# Side-chain replacements in a minibinder against a rhodanese domain protein

The target, a rhodanese domain protein from Lachnoclostridium phytofermentans: MYFEGVRLDEISRYIDRKDAIIVDLRKKEDYDKGHIPNAVSVPYTSSEELAEKVRYFKVIILYCYRGNLSMLAARDLSGIQGKVYHICGGIHAYPYRLER

The starting design, an 85-residue minibinder: GFLYKEALSDLDLDNPEDLALAEQVVAKSIKFAKKDGFTAAEILENMDQFAIIYYDPNDPYGELFAEDEEVDLEEALEELKEEAQ

Predicted structure:
């Protein structure tokens, strides 16, 4: 299986799109310390709970600290029509200003 | 598509020390991806992304190199190809 990654410099294309969701899979505590602009906090528990949150978006961008968890989450998502991406390198590699 | 060049862009592969580091980054990334639960086929198909995920040029003594043991890249690749069949 090939994993679809979003480049760090391409993330800005999705920040303001209404049909796209950026999902922070880290703990809420980490999200509150700083997250990618407009990202929604959805700490990862199961693929079923994640699917419920993202089901109706056309573009779904998952991230975690480095990208390993978000790749696993992307692999396990099923039964959704939107295109799933992960951020390779995660928020750790994200060089732009974060929101709080 | 991801970029072997981007993952290791801080390294000069004509420099023997940088080449040795690059080989260890790739070899150890295979090990870390297996521990995270990725299959051999997934690792082989996405090797450039795993190098990006596990290698941090700002923390070269971080998680990737926490263990001192070197990993033979050619052996790791051969095992990976056999497991992916």
């Amino acid at each position: 299986m090939y994993f679809e990654g979003v480049r760090l410099d391409e993330i800005s294309r999705y920040i303001d799109r209404k049909d796209a969701i950026i999902v922070d899979l880290r703990k809420k505590e980490d999200y509150d310390k700083g997250h990618i602009p407009n990202a929604v906090s959805v700490p990862y528990t199961s693929s079923e709970e994640l699917a419920e949150k993202v089901r109706y978006f056309k573009v779904i961008i998952l991230y975690c600290y480095r990208g390993n968890l978000s790749m696993l989450a992307a692999r396990d998502l099923s039964g959704i029509q939107g295109k799933v991406y992960h951020i390779c390198g995660g928020i750790h590699a994200y060089p732009y200003r974060l929101e709080r | 598509g991801f970029l072997y060049k981007e993952a290791l862009s801080d390294l000069d592969l004509d420099n023997p020390e940088d080449l040795a580091l690059a080989e260890q980054v790739v070899a150890k990334s295979i090990k870390f991806a297996k521990k995270d639960g990725f299959t051999a086929a997934e690792i082989l198909e996405n090797m450039d992304q795993f190098a990006i995920i596990y290698y941090d040029p700002n923390d070269p003594y971080g998680e990737l190199f926490a263990e001192d043991e070197e990993v033979d890249l050619e052996e790791a690749l051969e095992e990976l190809k056999e497991e992916a069949q």

The site comprises the target's N-terminal stretch from M1 to R7, the loop residues R66 and G67, a helical face bearing N68, M71, L72 and R75, and a patch around H86, C88 and H92. The binder meets it with its second helix, the flanking loops, the end of its first helix and its N-terminal loop. All structures and effects described here are computed, and no binding has been measured.

Each candidate is made from the current lead, initially the starting design, and compared with it. Replacements are always in the binder and are carried forward only where stated.

## The target's N-terminus and helical face

The G1I and N46W variant is predicted to bind much more weakly. It has no reliable pose. In the lead, binder G1 has no persistent contact, whereas N46, in the second helix, hydrogen-bonds to the backbone of target M1 and F3 and rests against target Y2 and F3. A bulky indole probably cannot reproduce those bonds, although G1I may also contribute.

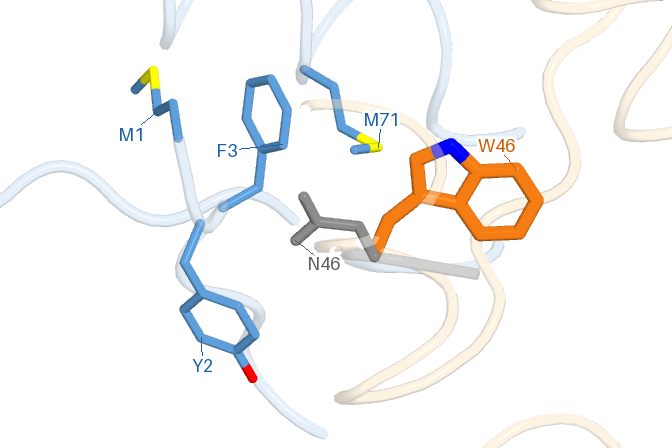
N46W overlaid on the earlier pose near target M1, Y2, F3 and M71, with the old side chain gray, the new one orange and target residues blue. In every panel, a dashed line is a polar contact in that particular model; only those that persist from model to model count as bonds in the text.

The binder bearing F2M, E42R and E45L is modelled to engage the target far less tightly than the current lead, and cannot be placed with confidence. Binder F2 only grazes target R7, but the second helix loses two acids: E42, which forms a salt bridge with target R75, and E45, which hydrogen-bonds to the target M1 backbone. Setting arginine opposite arginine is a plausible cause, though it is not isolated.

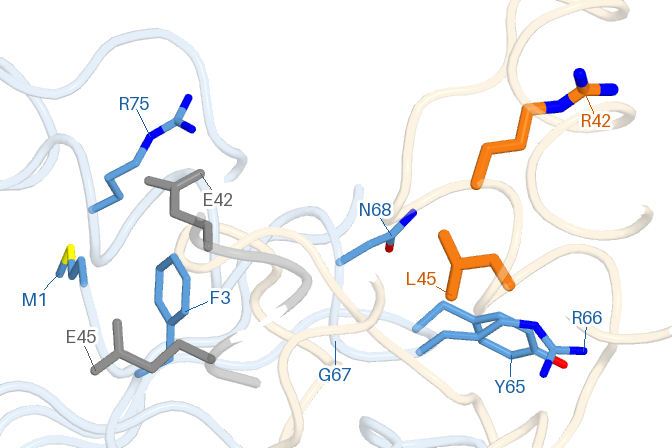
E42R and E45L overlaid on the earlier pose, with target M1, F3, R66, N68 and R75 among the residues drawn.

The complex formed with F38I and Q49L is predicted to be much looser. No dependable pose emerges. In the lead, binder F38 reaches from a loop to target F3, M71 and L72, while Q49, in the second helix, hydrogen-bonds to target H86 and the target F3 backbone. The candidate gives up both an aromatic ring and an amide, and either loss could matter.

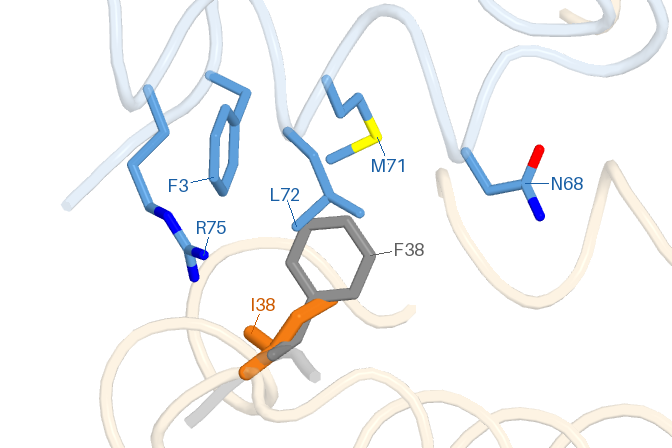
F38I overlaid on the earlier pose beside target F3, N68, M71, L72 and R75.

## The second helix and its neighbouring loops

On this prediction, F2N, E45Y and I53V together make binding stronger, and the candidate becomes the current lead. Binder N2 no longer brushes target R7. Binder Y45 gives up the glutamate's hydrogen bond to target M1 but still lies against target Y2, a reasonable partner for an aromatic ring. The shorter binder V53 keeps target R66, G67 and N68 while releasing M71, and binder E63 gains a salt bridge with target R66. The benefit cannot be assigned to any one replacement.

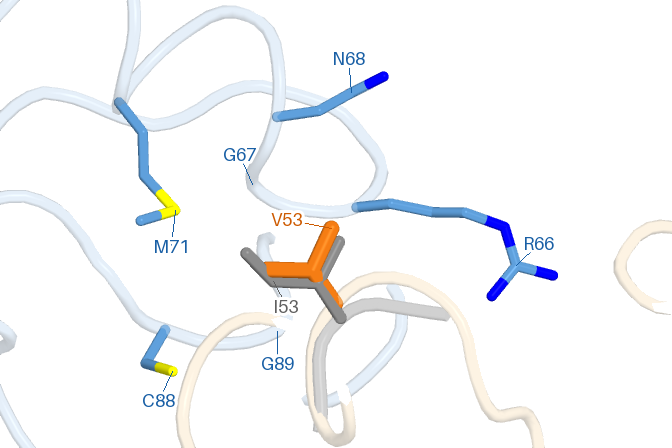
I53V with target R66, G67, N68, M71, C88 and G89.

Predicted affinity following Y45N, F50I and V53R turns out far lower. Binder N45 still touches target Y2, but I50 scarcely reaches target M71, against which the phenylalanine rested, and binder Q49 loses target C88. Binder R53 hydrogen-bonds to target N68 and, through backbone, to target R66, yet it also brings a positive charge close to that arginine. Repulsion may outweigh the added bonds.

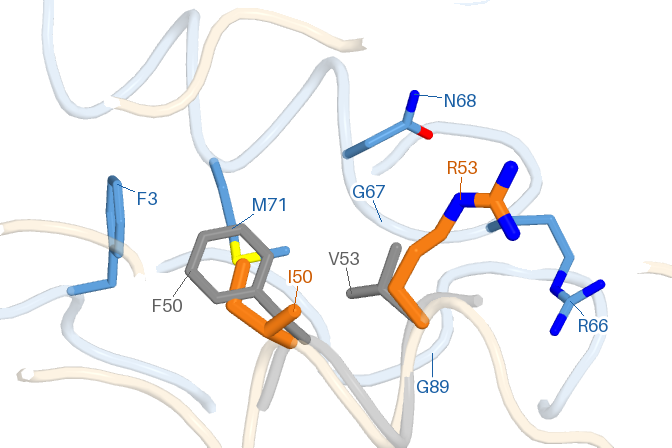
V53R and F50I with target F3, R66, G67, N68, M71 and G89.

Consider A51L, which improves predicted binding and is carried forward. Neither alanine nor leucine at this second-helix position makes lasting contact with the target, so the contacts do not explain the gain. Leucine might support the helix through packing within the binder.

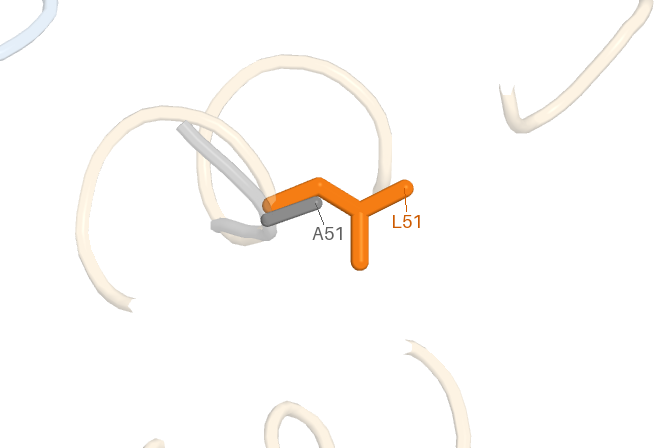
A51L, with no target residue near enough to be drawn.

The N46V variant is expected to bind much more weakly. It lacks a reliable pose, and here a single replacement is responsible. Valine has no side-chain group to hydrogen-bond with the backbone of target M1 and F3, and its branching is less favorable in a helix. The asparagine amide therefore appears to anchor the target's N-terminus.

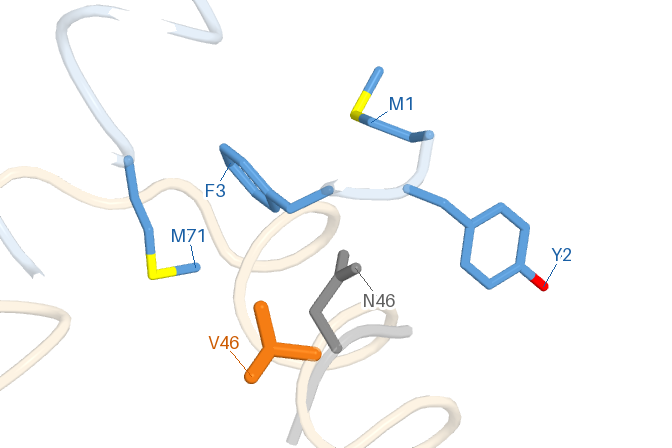
N46V overlaid on the earlier pose near target M1, Y2, F3 and M71.

The binder bearing F50I and A66K is predicted to engage the target more tightly than the current lead, which it replaces. In the outgoing lead, binder F50 lies against target F3 and M71, whereas I50 only skims M71. Binder position 66, in a loop, has no consistent contact before or after. The contacts do not account for the gain, but the ring at position 50 seems dispensable, which suggests that Y45N or V53R drove the earlier loss involving F50I.

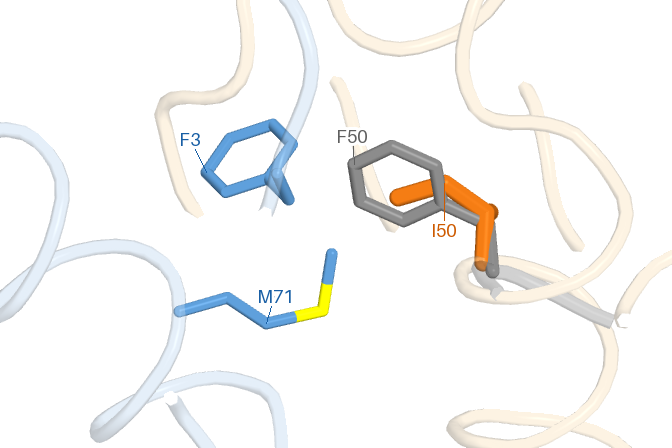
F50I beside target F3 and M71.

The complex formed with F38L and A41P is computed to be much looser. Binder F38 spans target F3, N68, M71 and L72, while leucine retains only F3 and L72. Binder P41 touches target M1 as alanine did, although proline may alter the start of the second helix. Elsewhere, binder V53 loses a backbone hydrogen bond to target R66. New packing of binder Q49 on target C88 and binder I50 on target M71 evidently does not compensate.

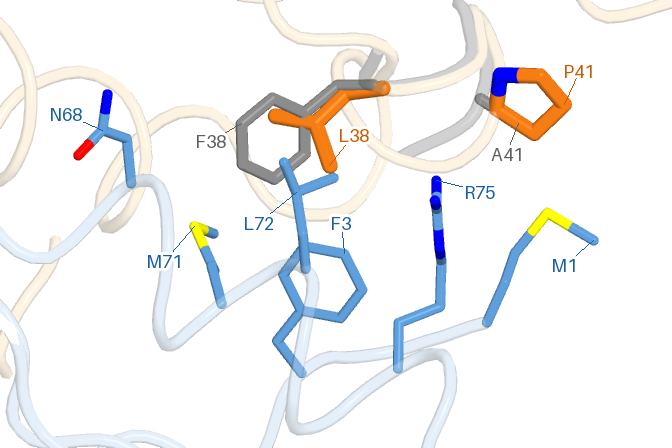
F38L and A41P with target M1, F3, N68, M71, L72 and R75.

On this prediction, N46L and V53Y make binding far weaker. The binder has no trustworthy placement. Leucine is close to asparagine in size but cannot supply its hydrogen bonds to the target backbone, consistent with N46V. Tyrosine may also be too large where binder V53 sits against target R66, G67 and N68.

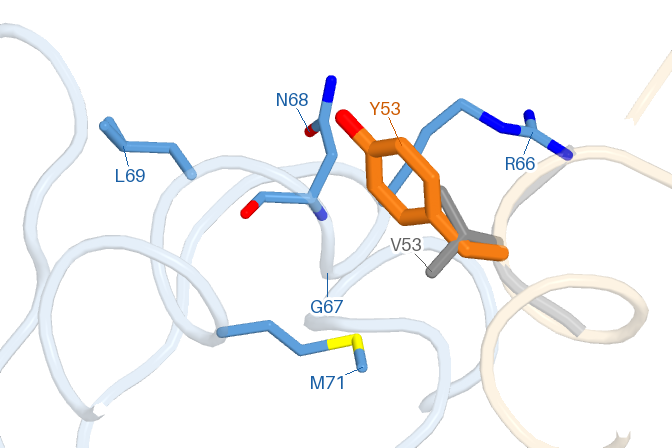
V53Y overlaid on the earlier pose near target R66, G67, N68, L69 and M71.

Modelled affinity following L8I, E42D and V53I turns out lower. Binder position 8 stays out of contact, and D42 preserves both the salt bridge with target R75 and the contact with target F3. Binder I53 reaches target M71 and keeps its backbone bond to target R66, but no longer packs against that residue. Binder N46 and Q49 also gain target M71, and Q49 gains target C88, while binder F38 loses target F3 and binder Y45 and N46 lose target Y2. Packing thus moves away from the target's N-terminal aromatics, which may explain the decline.

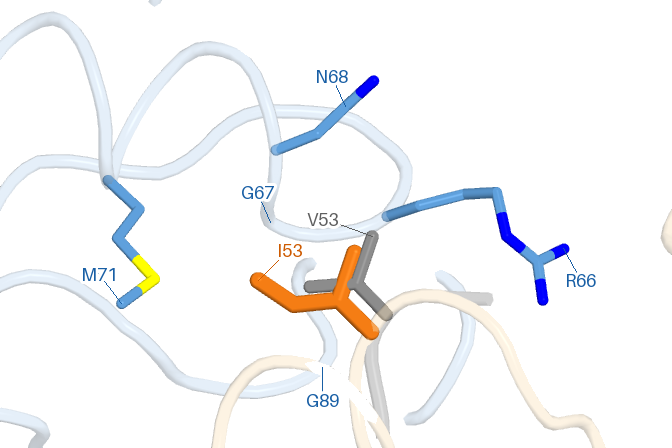
V53I with target R66, G67, N68, M71 and G89.

## The polar rim

Consider E6F with Y55A, a pair that sharply worsens predicted binding. Binder E6, in the N-terminal loop, forms a salt bridge with target R7, whereas F6 finds no stable contact. Binder A55 loses the tyrosine's marginal contact with target R66. The pose shifts, breaking the backbone hydrogen bonds from binder G37 to target R75 and binder V53 to target R66, and parting binder Y45 from target Y2. New contacts, including a salt bridge between binder D56 and target R66, do not make up the difference.

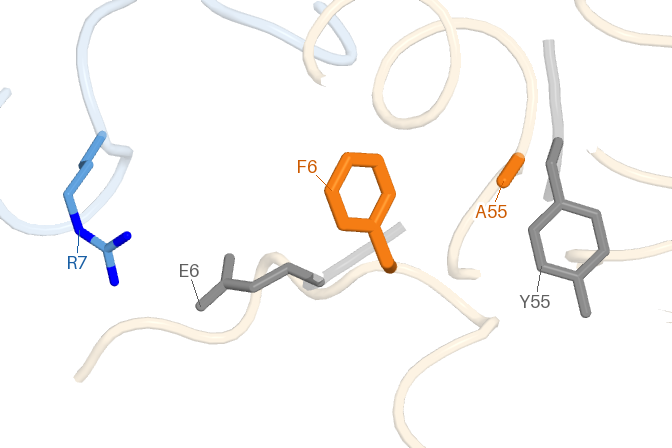
E6F and Y55A with target R7.

The K35E and Y45E variant is predicted to bind far more weakly. No confident placement is found. Binder K35, in the first helix, has no regular contact, while Y45 lies against target M1 and Y2. Glutamate at position 45 was compatible with a defined pose in the starting design, so the cause may be K35E, the added negative charge overall, or the changed background.

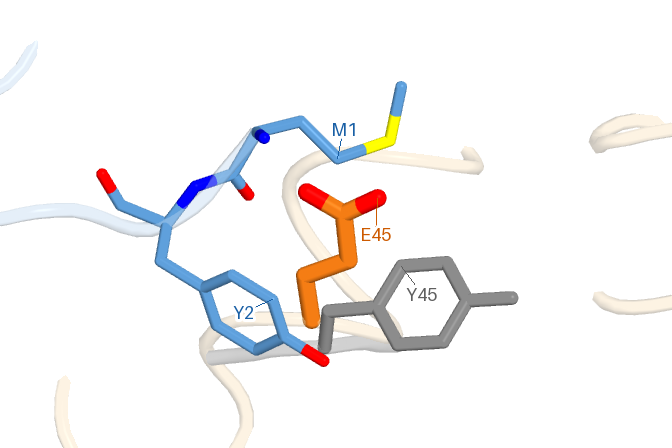
Y45E overlaid on the earlier pose beside target M1 and Y2.

The binder bearing E6L is expected to engage the target much less tightly than the current lead. Its pose is unresolved. Leucine cannot form the salt bridge with target R7, and no other replacement is present. Together with the E6F candidate, this suggests that the position needs its negative charge.

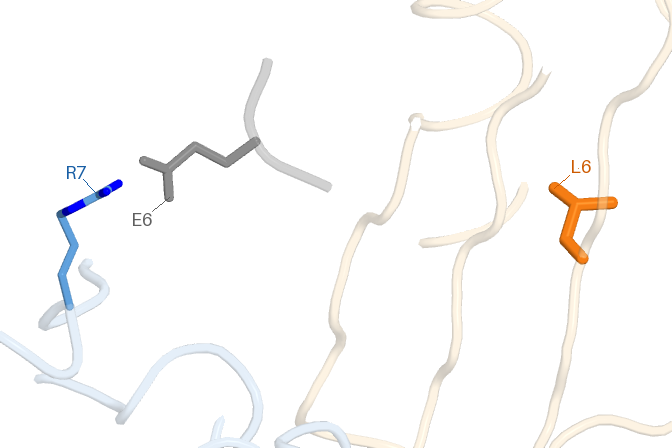
E6L overlaid on the earlier pose beside target R7.

The complex formed with T39D and D56V is predicted to be far looser, with no dependable pose. Both positions lie in binder loops. Binder T39 only grazes target R75, whereas binder D56 rests against target H92 and hydrogen-bonds to it. Valine's side chain cannot accept that bond, a likely but unisolated cause.

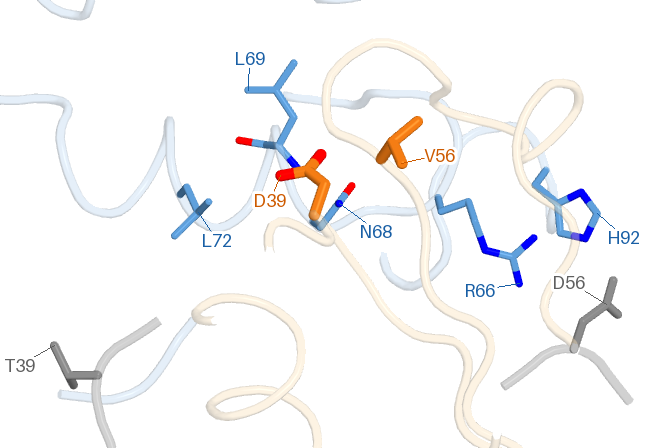
D56V and T39D overlaid on the earlier pose near target R66, N68, L69, L72 and H92.

## The nonpolar surfaces around target C88 and M71

On this prediction, K5Y and I52M make binding stronger, and both enter the current lead. Binder position 5 has no sustained contact with either side chain. In the second helix, binder M52 rests against target C88 as isoleucine did, and binder Q49 gains packing against target H86. Flexible methionine may fit this patch more easily, though K5Y could contribute indirectly.

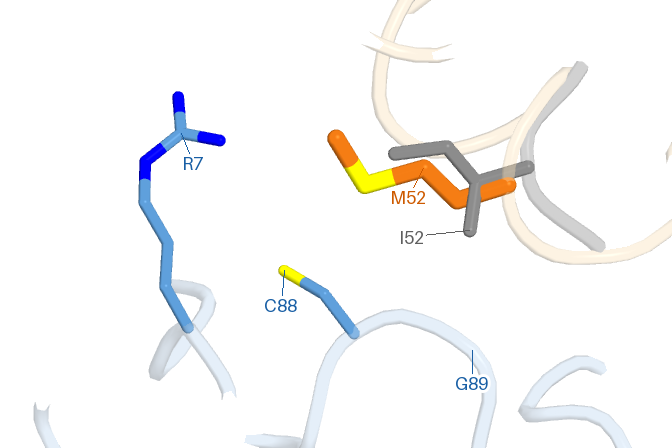
I52M with target R7, C88 and G89.

Computed affinity following F38I turns out much lower. Isoleucine keeps target F3 and L72 but loses N68 and M71, as leucine did. Binder Q49 trades packing on target H86 for C88, and binder I50 moves against target M71. This single replacement suggests that hydrophobicity alone is insufficient at position 38, where the broad ring links the target's N-terminus to its helix.

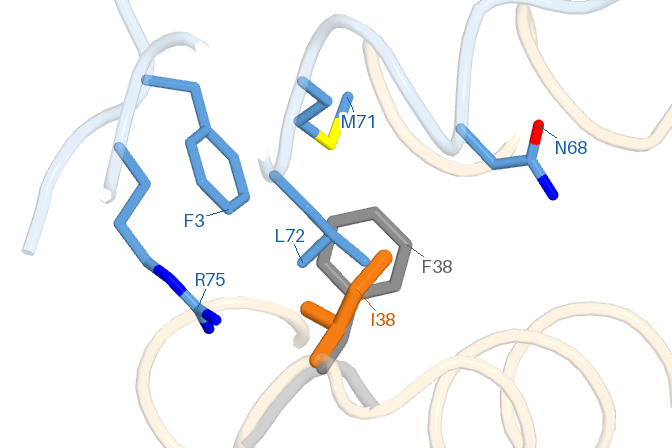
F38I with target F3, N68, M71, L72 and R75.

Consider F38L with N46Q, which greatly worsens predicted binding. No reliable pose remains. Leucine again removes the ring that spans target F3 and the helical face. Glutamine keeps an amide but extends it by a methylene, possibly misaligning it with the backbone of target M1 and F3. The two effects cannot be separated here.

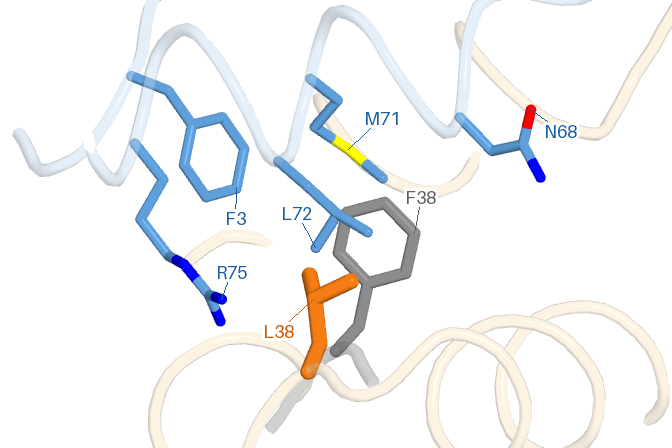
F38L overlaid on the earlier pose beside target F3, N68, M71, L72 and R75.

## The complex as a whole

The best design overall carries F2N, K5Y, E45Y, F50I, A51L, I52M, I53V and A66K. It is predicted to bind far better than the starting design, and its interface is modelled with confidence.

Its sequence: GNLYYEALSDLDLDNPEDLALAEQVVAKSIKFAKKDGFTAAEILYNMDQILMVYYDPNDPYGELFKEDEEVDLEEALEELKEEAQ

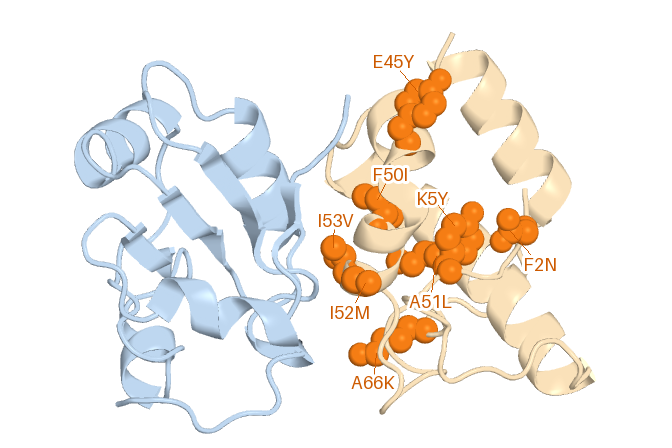
The final complex, with the target pale blue, the binder pale orange and side chains that differ from the start as orange spheres.

The predictions favor a binder with phenylalanine at position 38 to cover target F3, N68, M71 and L72, asparagine at 46 to bond with the backbone of target M1 and F3, and glutamate at 6 opposite target R7. Single replacements support each of these.

With less direct support, they favor an acid at binder position 42 for target R75, glutamine at 49 for target F3 and H86, and aspartate at 56 for target H92. Binder D36 and G37 retain hydrogen bonds to target N68 and R75 but are not varied. The favored packing residues, each introduced alongside other changes, are tyrosine at 45 against target Y2, methionine at 52 against target C88 and a compact valine at 53 against target R66 to N68. Leucine at 51 helps without touching the target.

The predictions disfavor aliphatic substitutes for binder F38 and nonpolar substitutes for binder E6 or N46. More tentatively, they argue against positive charges facing target R66 or R75 and against a bulky side chain at binder position 53.